# Substitutions in a minibinder against PaaD

The target is the phenylacetic acid degradation protein PaaD from Actinomycetota.

Target sequence: MGNAIRPRINRTMGGSQEIADAAAAAKFAGDRNAHVMGIIVFAVTPESTTVEMTVLKSMANGLNVCRGGVVFALADRAMAFASSARGGTNLASNASIEWLAPARVGDRLVAEASKTHHQGRTGLCGVVVSGPDGVVAVLHGETEHISDEGPVSQ

Starting binder sequence: DDDDVDEVIEVSFTVGGKMEVTITIEVSASGRVSATVRRRPVNDDDPPDVDVVDDVIVAVVMLLLDVF

Predicted structure:
């Protein structure tokens, strides 16, 4: 049996950050909605992901205010990236969002998602969406790890 | 209380027969808006396309927010 959990004598330095980078790249490559929304993955760690998006006219109502559902989609996508940073497939089983301020056409929105806790297959994640004038929305979510299969975990 | 919940709308639906979704929108007396979205696969072994589910959820959230 030997070192079954450590099968190599000289384990490489491909650690949790390398897995997070690969997971984010693979997830972004397959995420059509992120491309359509113009989402850019800005920073990745094993515990957090920061994405950004510019509010387009097509995302807004007639008063140039970004629709609340788009703000939700951005926050939810940020959580999805953060929850997948260790590989596998994770589902956001519960999310609560509070819209705190309007976002307007042309605004650059930054969504910062952080994993705040995990126990077993359940993770907790917080997301803050910010624009040029401060916080636009805050989301809190629960994630469930539902499969080890995914672009990176294999 | 000063900022009690004033209005609540809750809808539940299934996307493609594969994902149960419940969306609750609350508006407080001061006009603050929040939402809770729950997602539960109907069958853990056959999860749906997340992008399709998310598109539906976003559309429903936008529709519900227009009620207010």
């Amino acid at each position: 049996m030997g070192n079954a959990i450590r099968p190599r004598i000289n384990r490489t330095m491909g650690g949790s950050q390398e897995i997070a980078d690969a997971a984010a790249a693979a997830k972004f490559a397959g995420d059509r909605n992120a491309h359509v929304m113009g989402i850019i993955v800005f920073a990745v760690t094993p515990e957090s992901t920061t994405v950004e998006m510019t509010v387009l006219k097509s995302m807004a109502n007639g008063l140039n205010v970004c629709r609340g559902g788009v703000v939700f989609a951005l926050a939810d996508r940020a959580m999805a990236f953060a929850s997948s940073a260790r590989g596998g497939t994770n589902l956001a089983s519960n999310a609560s969002i509070e819209w705190l301020a309007p976002a307007r056409v042309g605004d650059r929105l930054v969504a910062e998602a952080s994993k705040t806790h995990h126990q077993g297959r359940t993770g907790l994640c917080g997301v803050v969406v910010s624009g040029p004038d401060g916080v636009v929305a805050v989301l809190h979510g629960e994630t469930e790890h539902i499969s080890d299969e995914g672009p990176v975990s294999q | 209380d000063d900022d009690d919940v004033d209005e609540v709308i809750e809808v539940s639906f299934t996307v493609g027969g594969k994902m149960e979704v419940t969306i609750t929108i609350e508006v407080s007396a001061s006009g603050r808006v929040s939402a809770t979205v729950r997602r539960r696969p109907v069958n853990d072994d056959d999860p749906p396309d997340v992008d399709v589910v998310d598109d539906v959820i976003v559309a429903v959230v936008m529709l519900l927010l227009d009620v207010f």

Every structure and binding outcome here is a computational prediction, and none has been measured.

## A35S

Would A35S strengthen the binder's grip on the target?

Result: No, the predicted grip is far weaker, and the starting design stays. A35, in the binder's third strand, forms a backbone hydrogen bond with target I97 and rests against target W99. With serine, the complex cannot be modelled reliably. A hydroxyl may be costly to bury beside that aromatic ring.

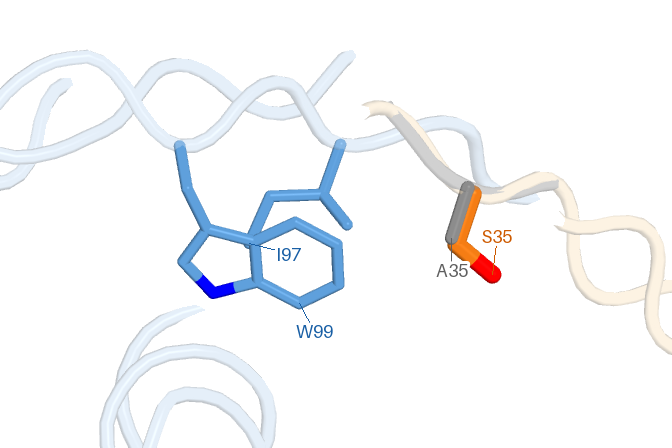
A35S near target I97 and W99, with the old side chain gray, the new one orange and target residues blue. Only one of the repeated predictions is pictured each time, with dashes for its possible hydrogen bonds; the discussion ignores those that don't recur across predictions.

## D55S

Would making D55S give a better binder?

Result: Yes, it is predicted to bind better, and D55S is carried forward. Both aspartate and serine at this position in the binder's helix hydrogen-bond to target N33, so the local contact does not explain the gain. Farther along the helix, binder D66 gains a salt bridge with target R67, which may contribute.

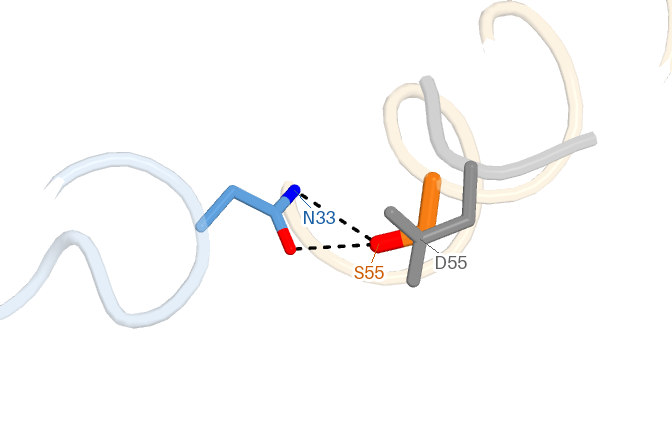
D55S beside target N33.

## S55E

Claim: the S55E variant binds better than the best design so far. Agree or disagree?

Result: Disagree; it is predicted to be about equal, and S55 stays. Glutamate trades the hydrogen bond to target N33 for a packing contact and forms a salt bridge with target R32. Binder D51 also pairs with target R77. These exposed charge pairs may barely repay the water they displace.

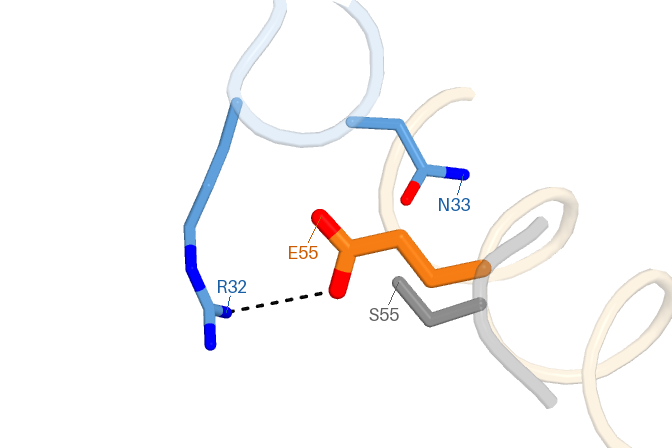
S55E with target R32 and N33.

## V37L/R39H/P41W

Would V37L/R39H/P41W tighten the hold on the target?

Result: No, the predicted hold is far weaker, and the substitutions are dropped. All lie in the binder's third strand. V37 touches target F72 and bonds to the backbone of target A95. R39 forms a salt bridge with target D76, bonds to the backbones of target A92 and S93, and shares contact with target L91 with binder P41. The variant has no dependable binding arrangement, and no single substitution can be blamed.

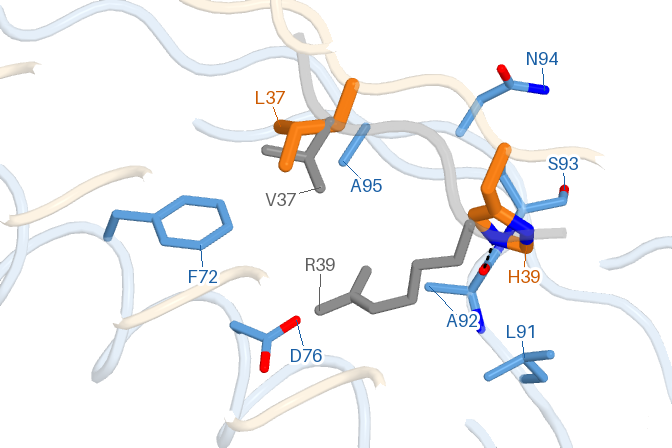
R39H and V37L with target F72, D76, L91, A92, S93, N94 and A95.

## I57L

Would a binder carrying I57L improve on the best design so far?

Result: No, it is predicted to be far worse, so I57 stays. Both side chains reach from the binder's helix to target F72. With leucine, however, binder V61 loses contact with target W99, and binder R39 no longer lies against target L91 and A92. Isoleucine branches nearer the backbone, and that shape may help seat the helix.

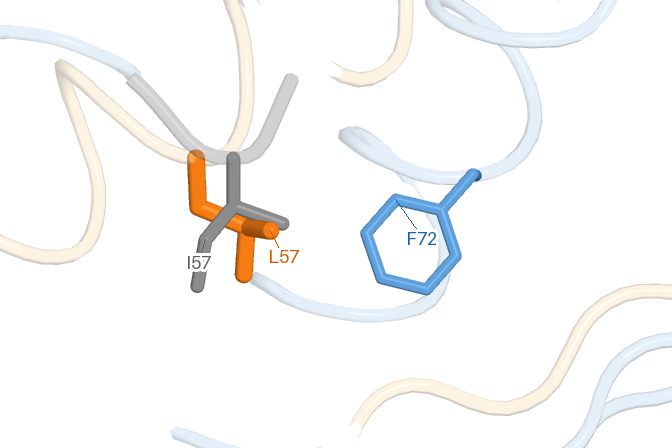
I57L beside target F72.

## P41N

Claim: P41N improves binding. Agree or disagree?

Result: Disagree; predicted binding is worse, and P41 stays. Proline, in the binder's third strand, lies against target L91, whereas asparagine only grazes it. Binder M19 and R39 also lose L91, and R39 loses its hydrogen bond to the backbone of target A92. A flexible polar residue probably suits this spot less well than a rigid nonpolar ring.

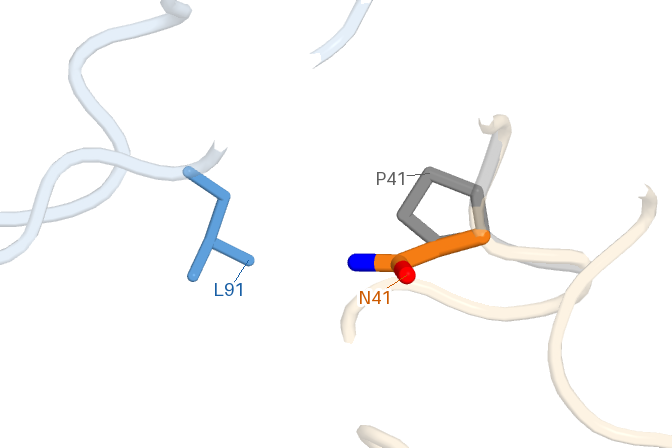
P41N beside target L91.

## D51W/S55R/I57G

Would D51W/S55R/I57G strengthen the grip?

Result: No, the predicted grip is far weaker, and none is kept. In the binder's helix, D51 and S55 hydrogen-bond to target N33, and I57 touches target F72. None of their replacements holds a consistent contact. The binder shifts, bringing its V60, V61 and L64 to target F72, A73 and G69, respectively. Losing the original anchors together is a plausible cause, though their shares cannot be separated.

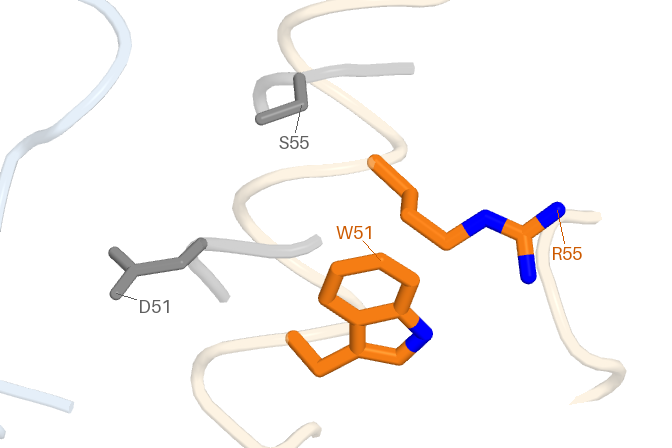
D51W and S55R, with the old binder laid onto the new pose and no target residue close enough to draw.

## V33R

Would making V33R yield a better binder?

Result: No, the prediction is for an equivalent binder, and V33 stays. Arginine preserves this strand position's backbone hydrogen bond with target W99 but gives up valine's packing against it. Binder R39 again loses its contact with target L91 and its bond to target A92. Those contacts appear dispensable, and position 33 probably matters mainly through its backbone.

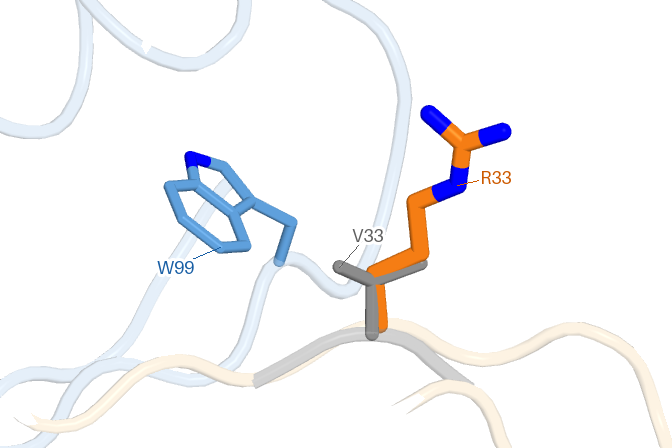
V33R beside target W99.

## M19R/D51H/I57L

Claim: M19R/D51H/I57L outperforms the best design so far. Agree or disagree?

Result: Disagree; it is predicted to bind far worse and is set aside. The binder moves on the target. In its second strand, R19 bonds to the backbone of target A92, replacing methionine's contact with target L91. In its helix, H51 and L57 lack the stable contacts their predecessors make with target N33 and F72. I57L is damaging alone and could account for much of the loss.

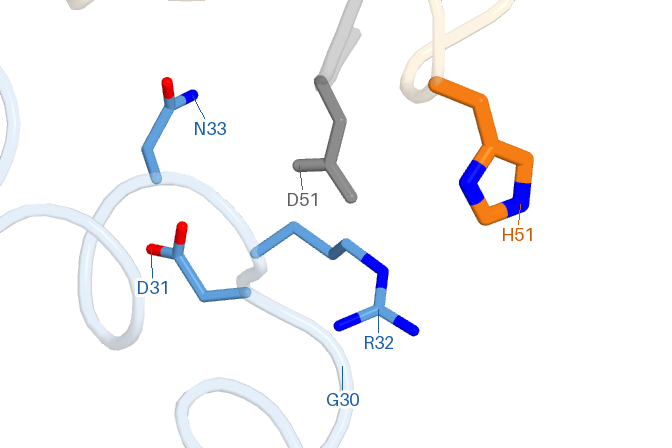
D51H with target G30, D31, R32 and N33.

## L65W

Would L65W make the binder hold on more tightly?

Result: No, the predicted hold is far weaker, and L65 stays. Late in the binder's helix, leucine and tryptophan both touch target G68 and W99, so the contacts do not explain the drop. The larger, rigid ring may fit this space poorly.

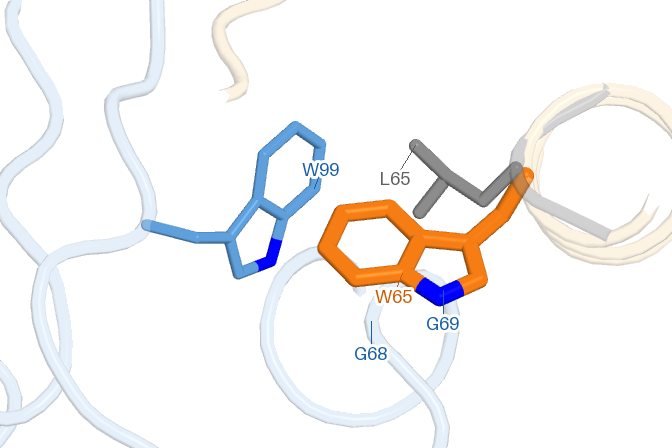
L65W with target G68, G69 and W99.

## D54L

Would building D54L give a better binder?

Result: Yes, it is predicted to bind better, and D54L is carried forward. In the binder's helix, D54 forms a salt bridge with target R77 but sits near the like charge of target D76. Leucine instead nestles among target N33, F72, A73, D76 and R77. Binder D51 gains a hydrogen bond to target N33, and binder V58 reaches target G69, while binder M19 and R39 lose target L91. Filling this pocket and removing the repulsion probably outweigh the lost salt bridge.

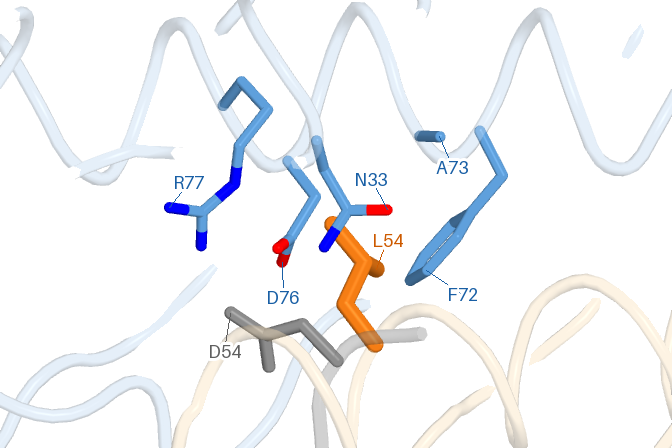
D54L among target N33, F72, A73, D76 and R77.

## T36I/D51S/M62N

Claim: T36I/D51S/M62N improves on the best design so far. Agree or disagree?

Result: Agree, predicted binding is better, and all three are carried forward. In the binder's third strand, I36 gives up threonine's hydrogen bond to target S96 and only brushes the target. In the helix, S51 keeps the hydrogen bonds to target N33 and removes a negative charge near target D31, at the cost of aspartate's contacts with target R32, including a salt bridge. Binder N62 still touches target R67 and adds a hydrogen bond to the backbone of target G69. The relieved repulsion and the new bond may both help, but this variant isolates neither.

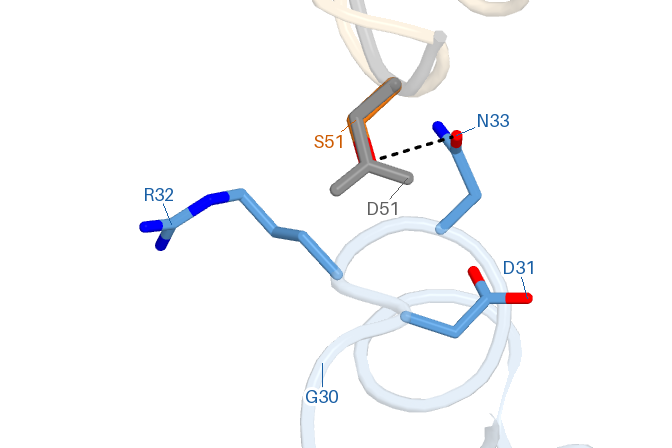
D51S with target G30, D31, R32 and N33.

## V33Q/P47I/V61I

Would V33Q/P47I/V61I strengthen binding?

Result: No, predicted binding stays roughly where it is, and none is kept. Binder Q33 retains the backbone bond with target W99 but loses the packing. In a binder loop, I47 settles against target L91 and I146, where proline only skims L91. Binder I61 adds target F72 to valine's contacts with target G69 and W99, while binder L65 loses target G68. The gains and losses may cancel.

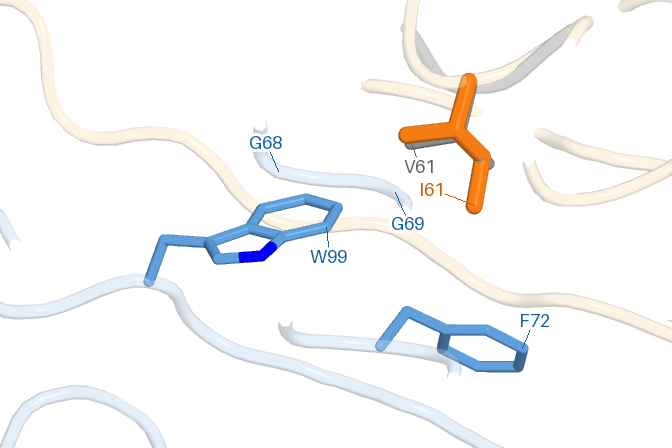
V61I with target G68, G69, F72 and W99.

## V58T

Would making V58T produce a better binder?

Result: No, it is predicted to be equivalent, and V58 stays. Threonine keeps this helix position's contact with target G69 and also touches target V70. Its similar size and branching probably let it stand in for valine.

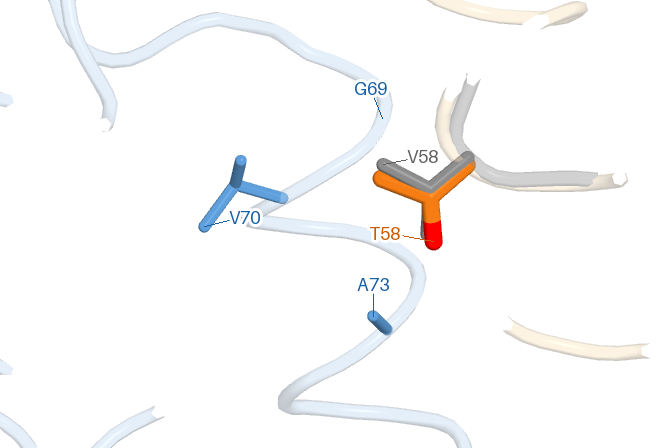
V58T with target G69, V70 and A73.

## D4E

Claim: D4E improves binding. Agree or disagree?

Result: Disagree; it is predicted to be about equal, and D4 stays. Neither side chain makes a lasting target contact from this loop near the binder's N-terminus, so lengthening it while keeping the charge would be expected to matter little.

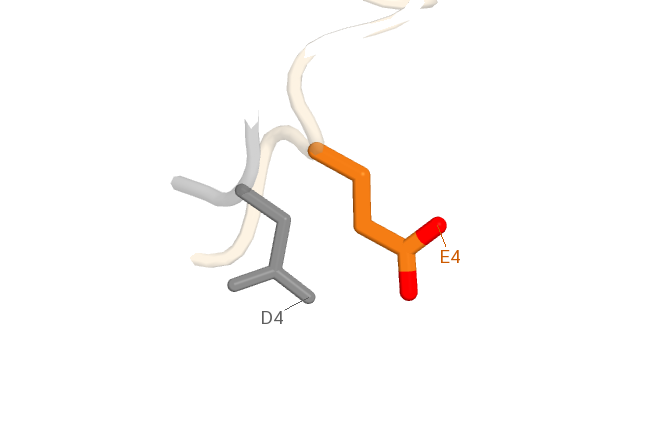
D4E, with no target residue close enough to draw.

## N62H

Would N62H strengthen the binder's grip?

Result: No, the predicted grip is weaker, and N62 stays. Histidine still touches target R67 and now hydrogen-bonds to it, but asparagine's bond to the backbone of target G69 is lost. At the other end of the helix, binder S51 loses its backbone bond to target N33. The smaller amide may seat the helix better.

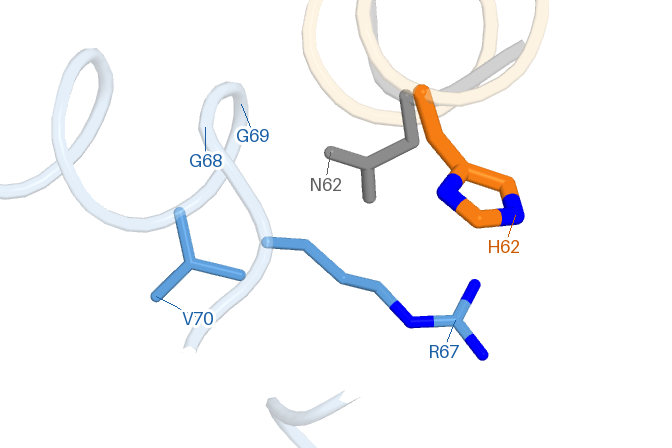
N62H with target R67, G68, G69 and V70.

## The overall best design

The best design carries T36I/D51S/D54L/D55S/M62N. It is predicted to bind far better than the starting design, and its interface is modelled with confidence.

Final binder sequence: DDDDVDEVIEVSFTVGGKMEVTITIEVSASGRVSAIVRRRPVNDDDPPDVSVVLSVIVAVVNLLLDVF

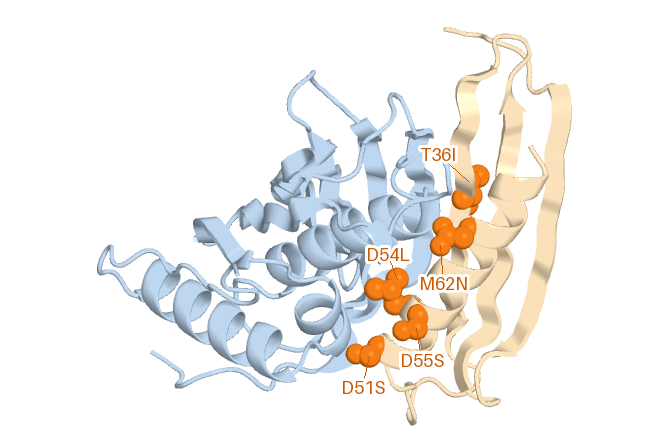
The whole final complex, with the target pale blue, the binder pale orange and side chains that differ from the start as orange spheres.

## What this target wants from a binder

The predictions favor a strand paired with target residues 93 to 99 through the backbones of binder V33, A35, V37 and R39. Binder position 35 prefers alanine to serine beside target W99, while position 33 tolerates a polar side chain. Salt bridges flank the pairing: binder R32 with target E98, and binder R39 with target D76.

Along the binder's helix, they favor aliphatic side chains of the right shape: L54 in the pocket by target F72, A73 and D76, I57 against target F72, and V61 and L65 against target W99. Small polar residues suit the margins, with binder S51 and S55 bonding to target N33 and binder N62 to the backbone of target G69. Binder D66 pairs with target R67.

The predictions disfavor aspartate at binder positions 54 and 55, asparagine at 41, leucine at 57, histidine at 62 and tryptophan at 65. Extra contacts alone do not ensure tighter predicted binding; fit and the placement of charge appear to matter more.